# Side-chain changes in a minibinder against a DUF4276 family protein

The target was a bacterial protein of the DUF4276 family, or possibly one domain of it.

Target sequence: MKLFPIVEGHGKVAAVPVLLRRLLWDHALCFGMDVGAPIRRTSSQFRREDEVRRMFRLALLQPDCAAVLLLFDGEDDCPYELAAKVRNWAQAEAGKTPCEVVIAYRDYETWFLASVESLRGRWSIADDVLAPVDPEAKRDAKGALAEFMPRSRAYSETGDQDAMSAVFDMALAHQRNRSFRKLVKAVGDLARQLGQTVPAWPPVGWQQ

The starting binder had 69 residues, forming two helices joined by a loop.

Starting sequence: MRRRRRRLRRILRRLRRRLARLRRAYRKVRRRIEGSEYNADNLAELKRVERELSEVFRLYRKYAREAER

The predicted pose of the binder on its target:
């Protein structure tokens, strides 16, 4: 069985399977599921009904597709309103196929910001950095993350997003960030809907 | 008929054992990555193990479907 992600941006194509496998294989111990190659779409496509319905239909045609996850940046939109709208459009195509919509608010990099202490000493991030008090207040999470790095080593979505997704402290991000908690809940819900045995979820020690 | 089913069950048992070994390798690489400074070699090894796990999952599903026929 495969969980198929539909993602925004080239970096997420590499990063999201790494992140989802951490959740499924390392923490949920779910070995009945794998992650399919992501379908990439643009920010504007996630905000149009006809495009969301079309991308969902494409995911359903992939071999072994058992569930679909739409994962994209919230940017300046209200994440509650946007997620509800996109979920309604996706559900029109889903039938019995489990589906979740998760908005990384404001950006995917907000999850790295929320746990930036766990990145100290990597990517030349200083050993004394602290997460912003409110990481979601940062409209430009990529820029905010880059400010913790030397000017000679700019943050690159295509170069760094998958590597950071492999190493950041998910328990810390879960404790501090609502949109990451929604991702973790969504993955557990999809696994259970597919008949998988999921242990204590969220994982022990990840409490908000 | 019976010989085909025994052969398919043997193949599935072998693939389950291979999945168990690869699962342990995945967790070992995870622990190394979480416990060390950034290391491009460890990330490359993680991706290699992920590809191998994905292939074994694919094979397991293929033969599981053949066993259902």
């Amino acid at each position: 069985m495969k969980l198929f992600p539909i993602v925004e941006g080239h970096g997420k194509v590499a990063a999201v399977p790494v992140l989802l496998r951490r959740l499924l294989w390392d923490h949920a111990l779910c070995f009945g599921m794998d992650v399919g190659a992501p379908i990439r779409r643009t920010s504007s496509q996630f905000r149009r009904e006809d495009e969301v319905r079309r991308m969902f239909r494409l995911a359903l045609l992939q071999p072994d597709c058992a569930a679909v996850l739409l994962l994209f940046d919230g940017e300046d939109d209200c994440p509650y309103e946007l997620a509800a709208k996109v979920r309604n459009w996706a559900q029109a195509e889903a039938g019995k196929t489990p589906c979740e919509v998760v908005i990384a608010y404001r950006d995917y990099e907000t999850w790295f910001l929320a746990s930036v202490e766990s990145l100290r000493g990597r990517w030349s991030i200083a050993d004394d950095v602290l997460a912003p008090v409110d990481p979601e207040a940062k409209r430009d999470a990529k820029g905010a993350l880059a400010e913790f790095m030397p000017r000679s080593r700019a943050y690159s979505e295509t170069g760094d997003q998958d590597a950071m997704s492999a190493v950041f402290d998910m328990a810390l991000a879960h404790q501090r960030n609502r949109s990451f908690r929604k991702l973790v809940k969504a993955v557990g819900d999809l696994a259970r809907q597919l008949g998988q045995t999921v242990p204590a979820w969220p994982p022990v020690g990840w409490q908000q | 008929m019976r010989r085909r089913r025994r052969r398919l069950r043997r193949i599935l048992r072998r693939l389950r054992r291979r999945l168990a070994r690869l699962r342990r390798a995945y967790r070992k690489v995870r622990r190394r990555i979480e416990g060390s400074e950034y290391n491009a070699d460890n990330l490359a090894e993680l991706k290699r193990v992920e590809r191998e796990l994905s292939e074994v999952f694919r094979l397991y599903r293929k033969y599981a479907r053949e066993a259902e026929r």

The site on the target included helical residues V18, R21, R22, W25, D26, D162, A163, A166 and V167, strand residues M1, M33 and D34, and loop residues F31, G32, D64, R122 and W123. All structures and binding effects described here were computed, and none is an experimental finding. Each mutant was built on the running best, initially the starting design, and compared with it.

## The binder's loop and helix faces

Once Y to E at position 38 and E to R at position 50 were introduced, the binder was predicted to become far weaker, with no reliable bound structure. Loop residue Y38 had rested against target R122 and W123, while E50, in the second helix, had lain against target W25 and formed a salt bridge with target R21. Losing the ring and placing a positive charge opposite an arginine were both plausible causes.

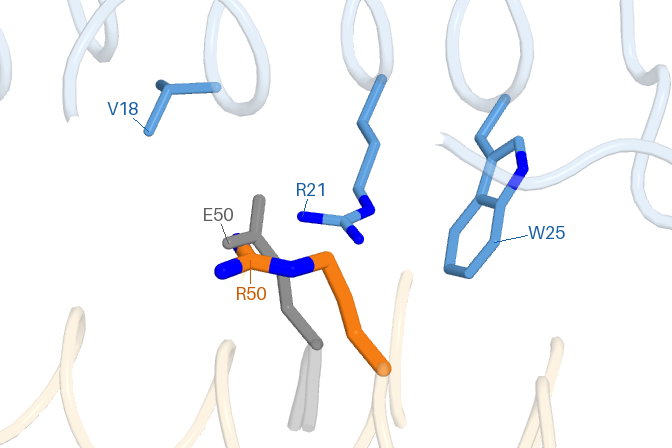
E to R at binder position 50 near target V18, R21 and W25, with the old side chain gray, the new one orange and target residues blue. Each close-up shows one of several predicted models, with close polar atoms joined by dashes; only those that persist from model to model count as bonds in the text.

R to D at position 27, with Y to I at position 38, was predicted to make little difference to binding. R27, in the first helix, had only grazed the target, and its replacement sat near the like charge of target D26. I38 kept a nonpolar contact with target W123 and reached V167, suggesting that tyrosine was not essential there. Elsewhere, binder R30 gained a salt bridge to target D26, and binder E34 lost one to target R22.

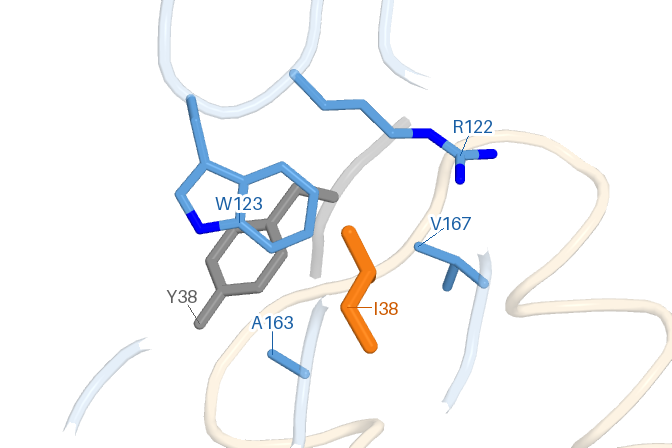
Y to I at binder position 38, with target R122, W123, A163 and V167.

With R to Y at position 23 and Y to I at position 26, the mutant's affinity was estimated to be far below that of the running best, and its placement was uncertain. In the first helix, R23 had leaned on target F31. Y26 had covered target W25 and D26 and hydrogen-bonded to the backbone of target R21 and R22. Isoleucine lacks both the ring and the hydroxyl, a possible explanation, although the changes were not separated.

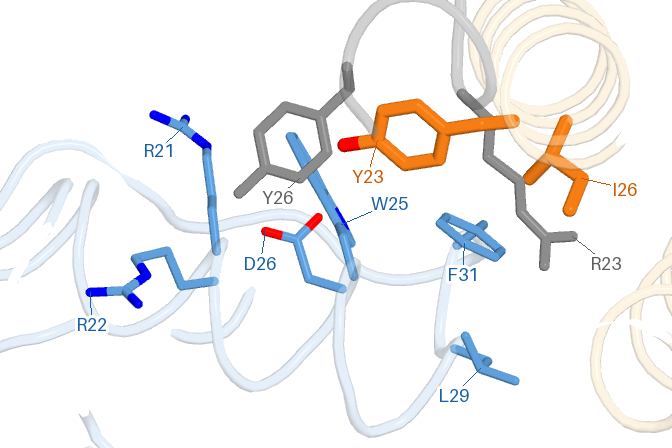
R to Y at binder position 23 and Y to I at position 26, with target R21, R22, W25, D26 and F31.

Predicted binding after R to Y at position 27 and R to L at position 65 remained comparable. Y27 hydrogen-bonded to the backbone of target W25 and settled against target L29 and F31. At the end of the second helix, L65 gave up the salt bridge to target D64. Either the gain and loss offset each other, or neither mattered much.

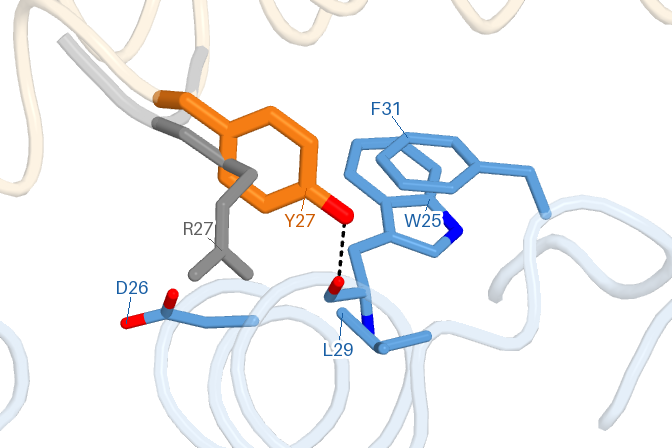
R to Y at binder position 27, with target W25, D26, L29 and F31.

Once I to V at position 33 and S to W at position 54 were introduced, the modelled binder became much weaker and had no dependable position on the target. I33, late in the first helix, had touched target V167 and made a backbone hydrogen bond to target R122. S54, in the second helix, had hydrogen-bonded to target R21 and D34. Tryptophan may have been too bulky for this polar spot, though the shorter valine could also have contributed.

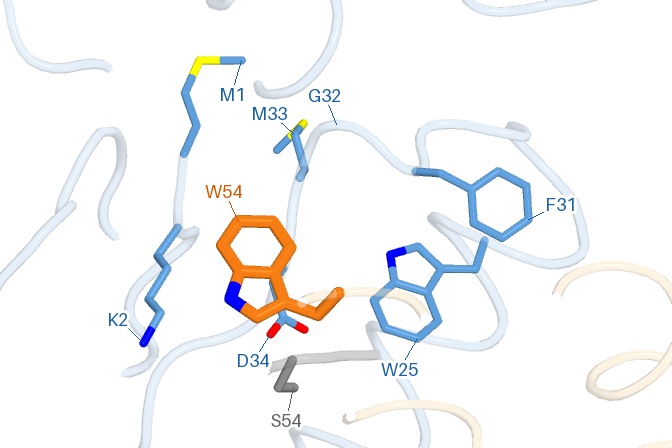
S to W at binder position 54, with target M1, W25, F31, M33 and D34.

## The patch around target A163 and the second helix

Y to F at position 38, together with L to F at position 43, was predicted to improve binding. F38 retained the contacts with target R122 and W123 and added A163 and V167. L43, early in the second helix, had reached only target A163, whereas F43 also covered D162 and A166. Small alanine side chains leave room for a ring to lie close, so the pair plausibly buried more nonpolar surface. Binder R30 also gained a salt bridge to target D26, and binder K47 met target V18. Both changes were carried forward as the new running best.

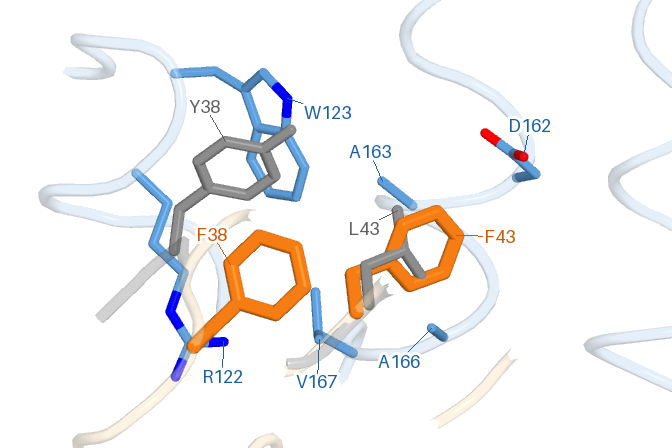
Y to F at binder position 38 and L to F at position 43, with target R122, W123, D162, A163, A166 and V167.

For R to Y at position 27 with S to H at position 54, affinity was estimated to be close to that of the running best. In this background, R27 had formed a salt bridge and a hydrogen bond with target D26. Y27 exchanged these for contacts with target W25, L29 and F31. H54 preserved serine's hydrogen bonds to target R21 and D34, suggesting that a larger residue could fit if suitably polar. Binder E50 lost its salt bridge to target R21.

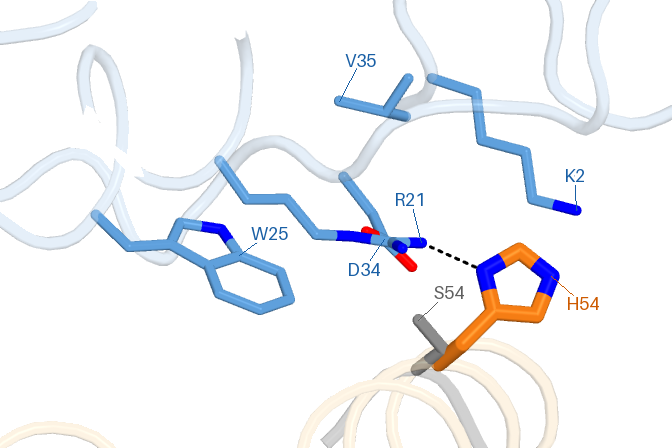
S to H at binder position 54, with target R21, W25 and D34.

Computed binding after R to S at position 23 and E to R at position 50 deteriorated sharply, and no trustworthy complex emerged. Serine was probably too short to reach target F31 as R23 had. The change at position 50 again put a positive charge where an acid had paired with target R21, and its recurrence made repulsion a reasonable suspect.

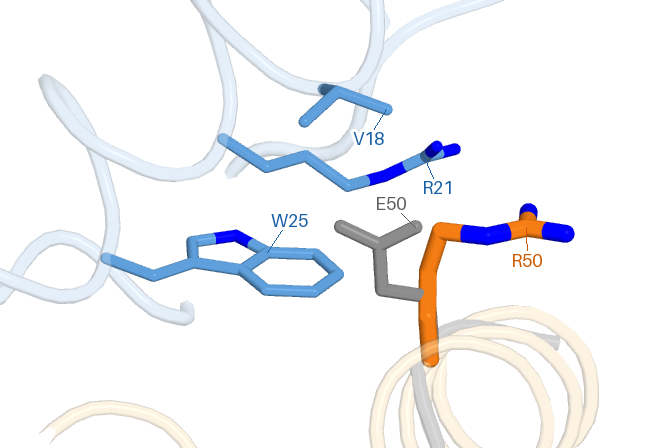
E to R at binder position 50, with target V18, R21 and W25.

Once R to L at position 31 and F to G at position 43 were introduced, the binder was expected to be far weaker. L31, in the first helix, lost the salt bridge to target D26. G43 left target D162, A163 and A166 without their covering ring, and glycine also tends to destabilize helices. The losses spread to the salt bridges from binder E34 and E50 to target R22 and R21, consistent with a general loosening.

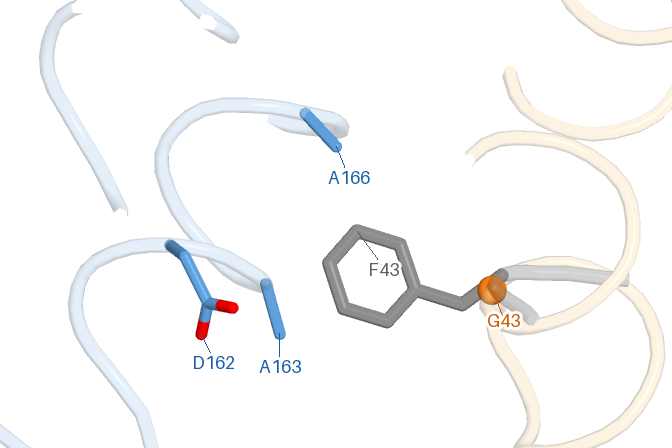
F to G at binder position 43, with target D162, A163 and A166.

## The first helix and its neighbours

Y to K at position 26, with R to M at position 30, was predicted to impair binding severely, and the bound geometry was left unresolved. Y26 had lain across target W25 and D26. R30 had linked two target helices, pairing with D26, resting against R22 despite their like charges, and hydrogen-bonding to the backbone of A166. Methionine could not reproduce those polar interactions, and lysine offered no flat ring.

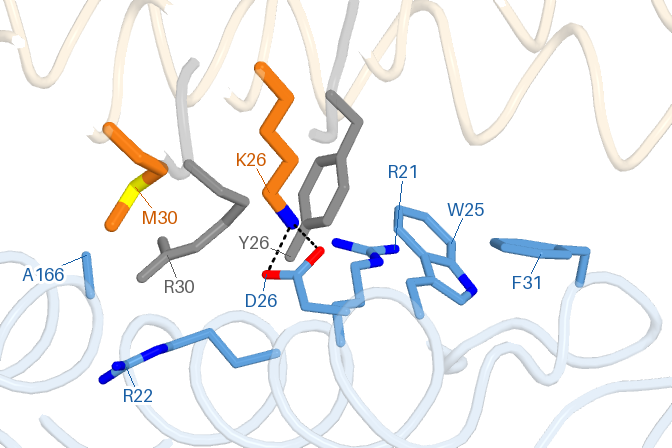
Y to K at binder position 26 and R to M at position 30, with target R22, W25, D26 and A166.

The mutant with I to L at position 33 and E to M at position 34 had an estimated affinity near that of the running best. L33 lost isoleucine's contact with target V167, but M34 picked it up, and both made backbone hydrogen bonds to target R122. Removing binder E34 ended a salt bridge to target R22 but also an unfavorable approach to target D26, so these exchanges may have balanced.

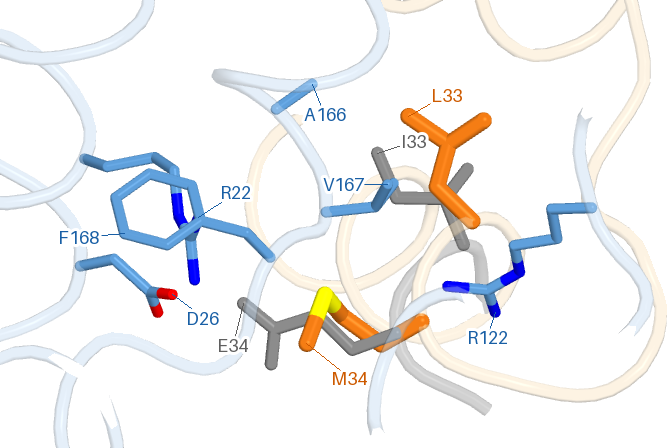
I to L at binder position 33 and E to M at position 34, with target R22, D26, R122 and V167.

Predicted binding after R to M at position 23 and Y to D at position 26 deteriorated greatly, with no credible bound arrangement. Methionine could in principle have replaced the arginine's contact with target F31. Aspartate seemed the likelier problem, since it removed the ring from target W25 and introduced a negative charge near target D26.

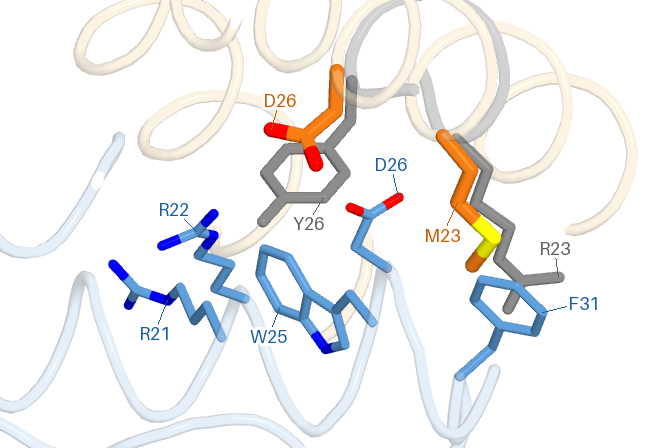
R to M at binder position 23 and Y to D at position 26, with target W25, D26 and F31.

Once R to M at position 27 and I to L at position 33 were introduced, the modelled binder became neither tighter nor weaker. M27 rested against target D26 without the arginine's salt bridge or hydrogen bond. L33 again traded contact with target V167 for a backbone hydrogen bond to target R122. The charge at position 27 appeared dispensable, perhaps because binder R30 and R31 also paired with target D26.

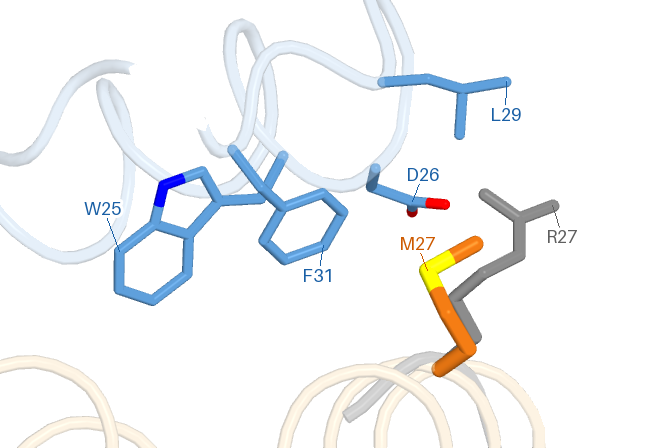
R to M at binder position 27, with target W25, D26, L29 and F31.

Y to D at position 26, combined with E to R at position 50, was expected to impair binding heavily, and the binder could not be placed with confidence. The tyrosine had covered target W25 and D26, and the glutamate had paired with target R21. Each replacement brought a like charge toward a former partner. Both had appeared in earlier heavy losses, so this mutant could not apportion the effect.

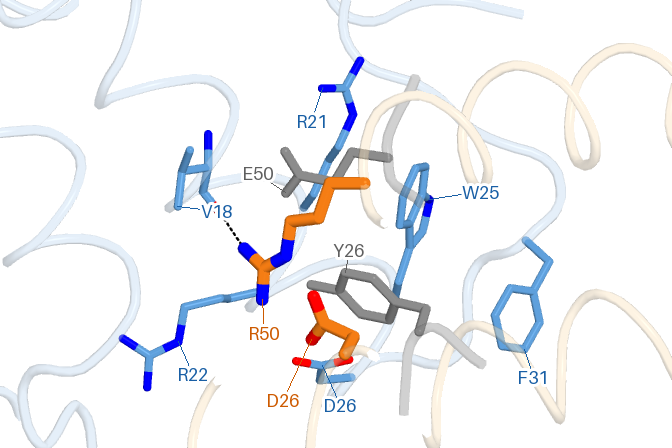
Y to D at binder position 26 and E to R at position 50, with target R21, W25 and D26.

## The periphery and the surface around target W25 and F31

With R to L at position 3 and E to G at position 37, affinity was estimated to be about that of the running best. Position 3, near the start of the first helix, made no lasting target contact with either side chain. In the loop, E37 had made none either, and G37 merely brushed target R122. Binder E34 lost its salt bridge to target R22 without evident cost.

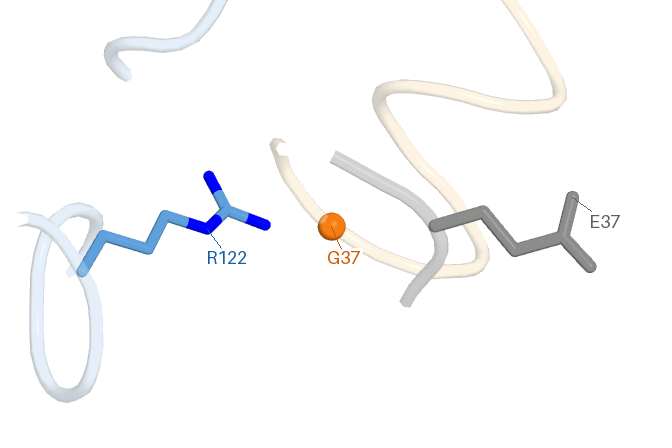
E to G at binder position 37, with target R122.

Computed binding after R to F at both positions 23 and 27 improved. R23 had touched only target F31, whereas F23 also reached W25. F27 surrendered the polar bonds to target D26 and lay against target W25, D26 and F31, while binder Y26 gained a hydrogen bond to target D26. Clustering rings over this aromatic patch plausibly shielded it from water. Tyrosine at position 27 had brought no net gain in earlier mutants, and neither phenylalanine was tried alone, so the credit belonged to the pair. Both were carried forward into the new running best.

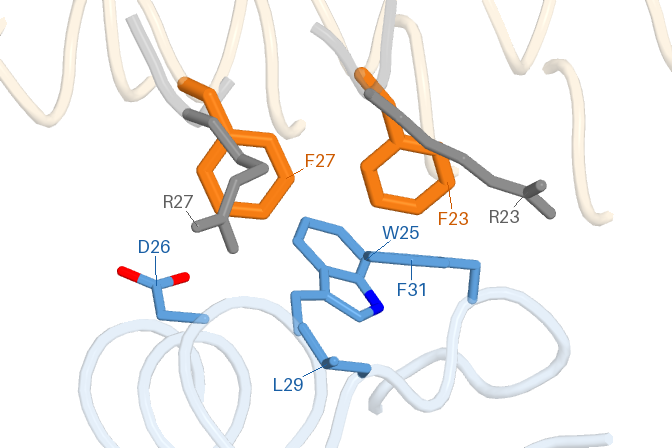
R to F at binder positions 23 and 27, with target W25, D26, L29 and F31.

Once F to N at position 43 and F to W at position 57 were introduced, the binder was predicted to become much weaker. N43 only skimmed target D162 and A163, leaving the patch largely uncovered. In the second helix, F57 had fitted against target W25, F31, G32, M33 and D34. W57 kept G32 and D34 but shifted toward target M1, K2 and D64, away from the aromatic residues. Binder E50 also lost its salt bridge to target R21. Poorer packing at either changed position could have explained the result.

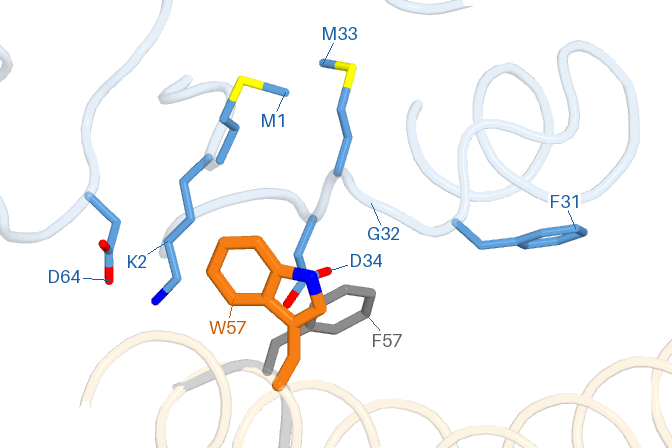
F to W at binder position 57, with target M1, K2, F31, G32, M33, D34 and D64.

Y to A at position 26, with R to M at position 61, was predicted to impair binding. A26 made no sustained target contact, and neighbouring binder F27 lost its hold on target W25 and F31, suggesting that the tyrosine had supported the aromatic cluster. Late in the second helix, M61 touched target M1 where R61 had touched target D64. The loss was smaller than with the other replacements of Y26, but each had a different accompanying change.

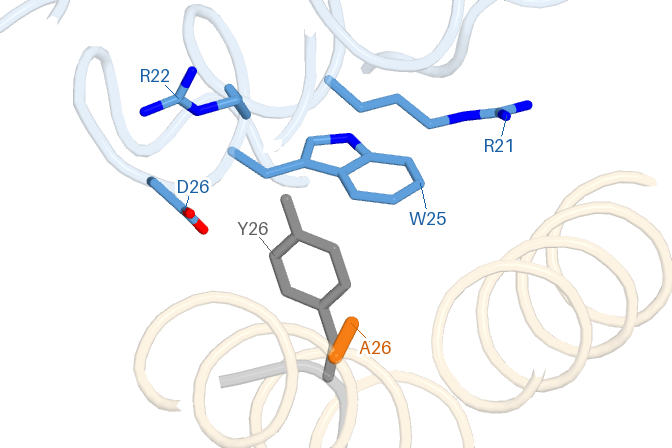
Y to A at binder position 26, with target R21, R22, W25 and D26.

## What the target wants from a binder

The overall best design carried R to F at positions 23 and 27, Y to F at position 38 and L to F at position 43. It was predicted to bind far better than the starting design, with a confidently modelled interface.

Final sequence: MRRRRRRLRRILRRLRRRLARLFRAYFKVRRRIEGSEFNADNFAELKRVERELSEVFRLYRKYAREAER

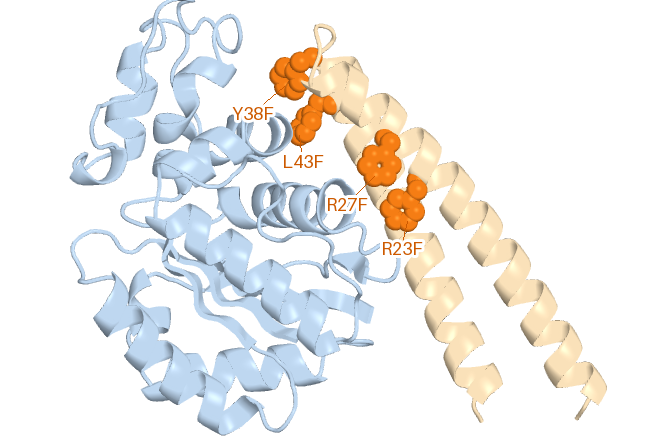
The final complex, with the target pale blue, the binder pale orange and side chains that differ from the start shown as orange spheres.

The predictions favored aromatic coverage of two patches. Binder F23, Y26, F27 and F57 gathered around target W25 and F31, while binder F38 and F43 covered the surface spanning target W123, A163, A166 and V167. Polar partners completed the interface: binder R30 for target D26 and the A166 backbone, binder E50 for target R21, binder K47 for target D162, and serine or histidine at binder position 54 for target D34. Binder positions 3, 33, 34, 37 and 65 accepted at least one replacement with little predicted effect, and position 27 accepted several.

The predictions disfavored mutants that removed the ring from binder position 26, put arginine at position 50, put glycine or asparagine at position 43, or put tryptophan at position 54 or 57. Because changes always came in pairs, these were inferences, best supported where they recurred, at positions 26, 43 and 50. Overall, the models favored well-fitted rings on the target's nonpolar surfaces, with complementary charges kept beside its R21 and D26.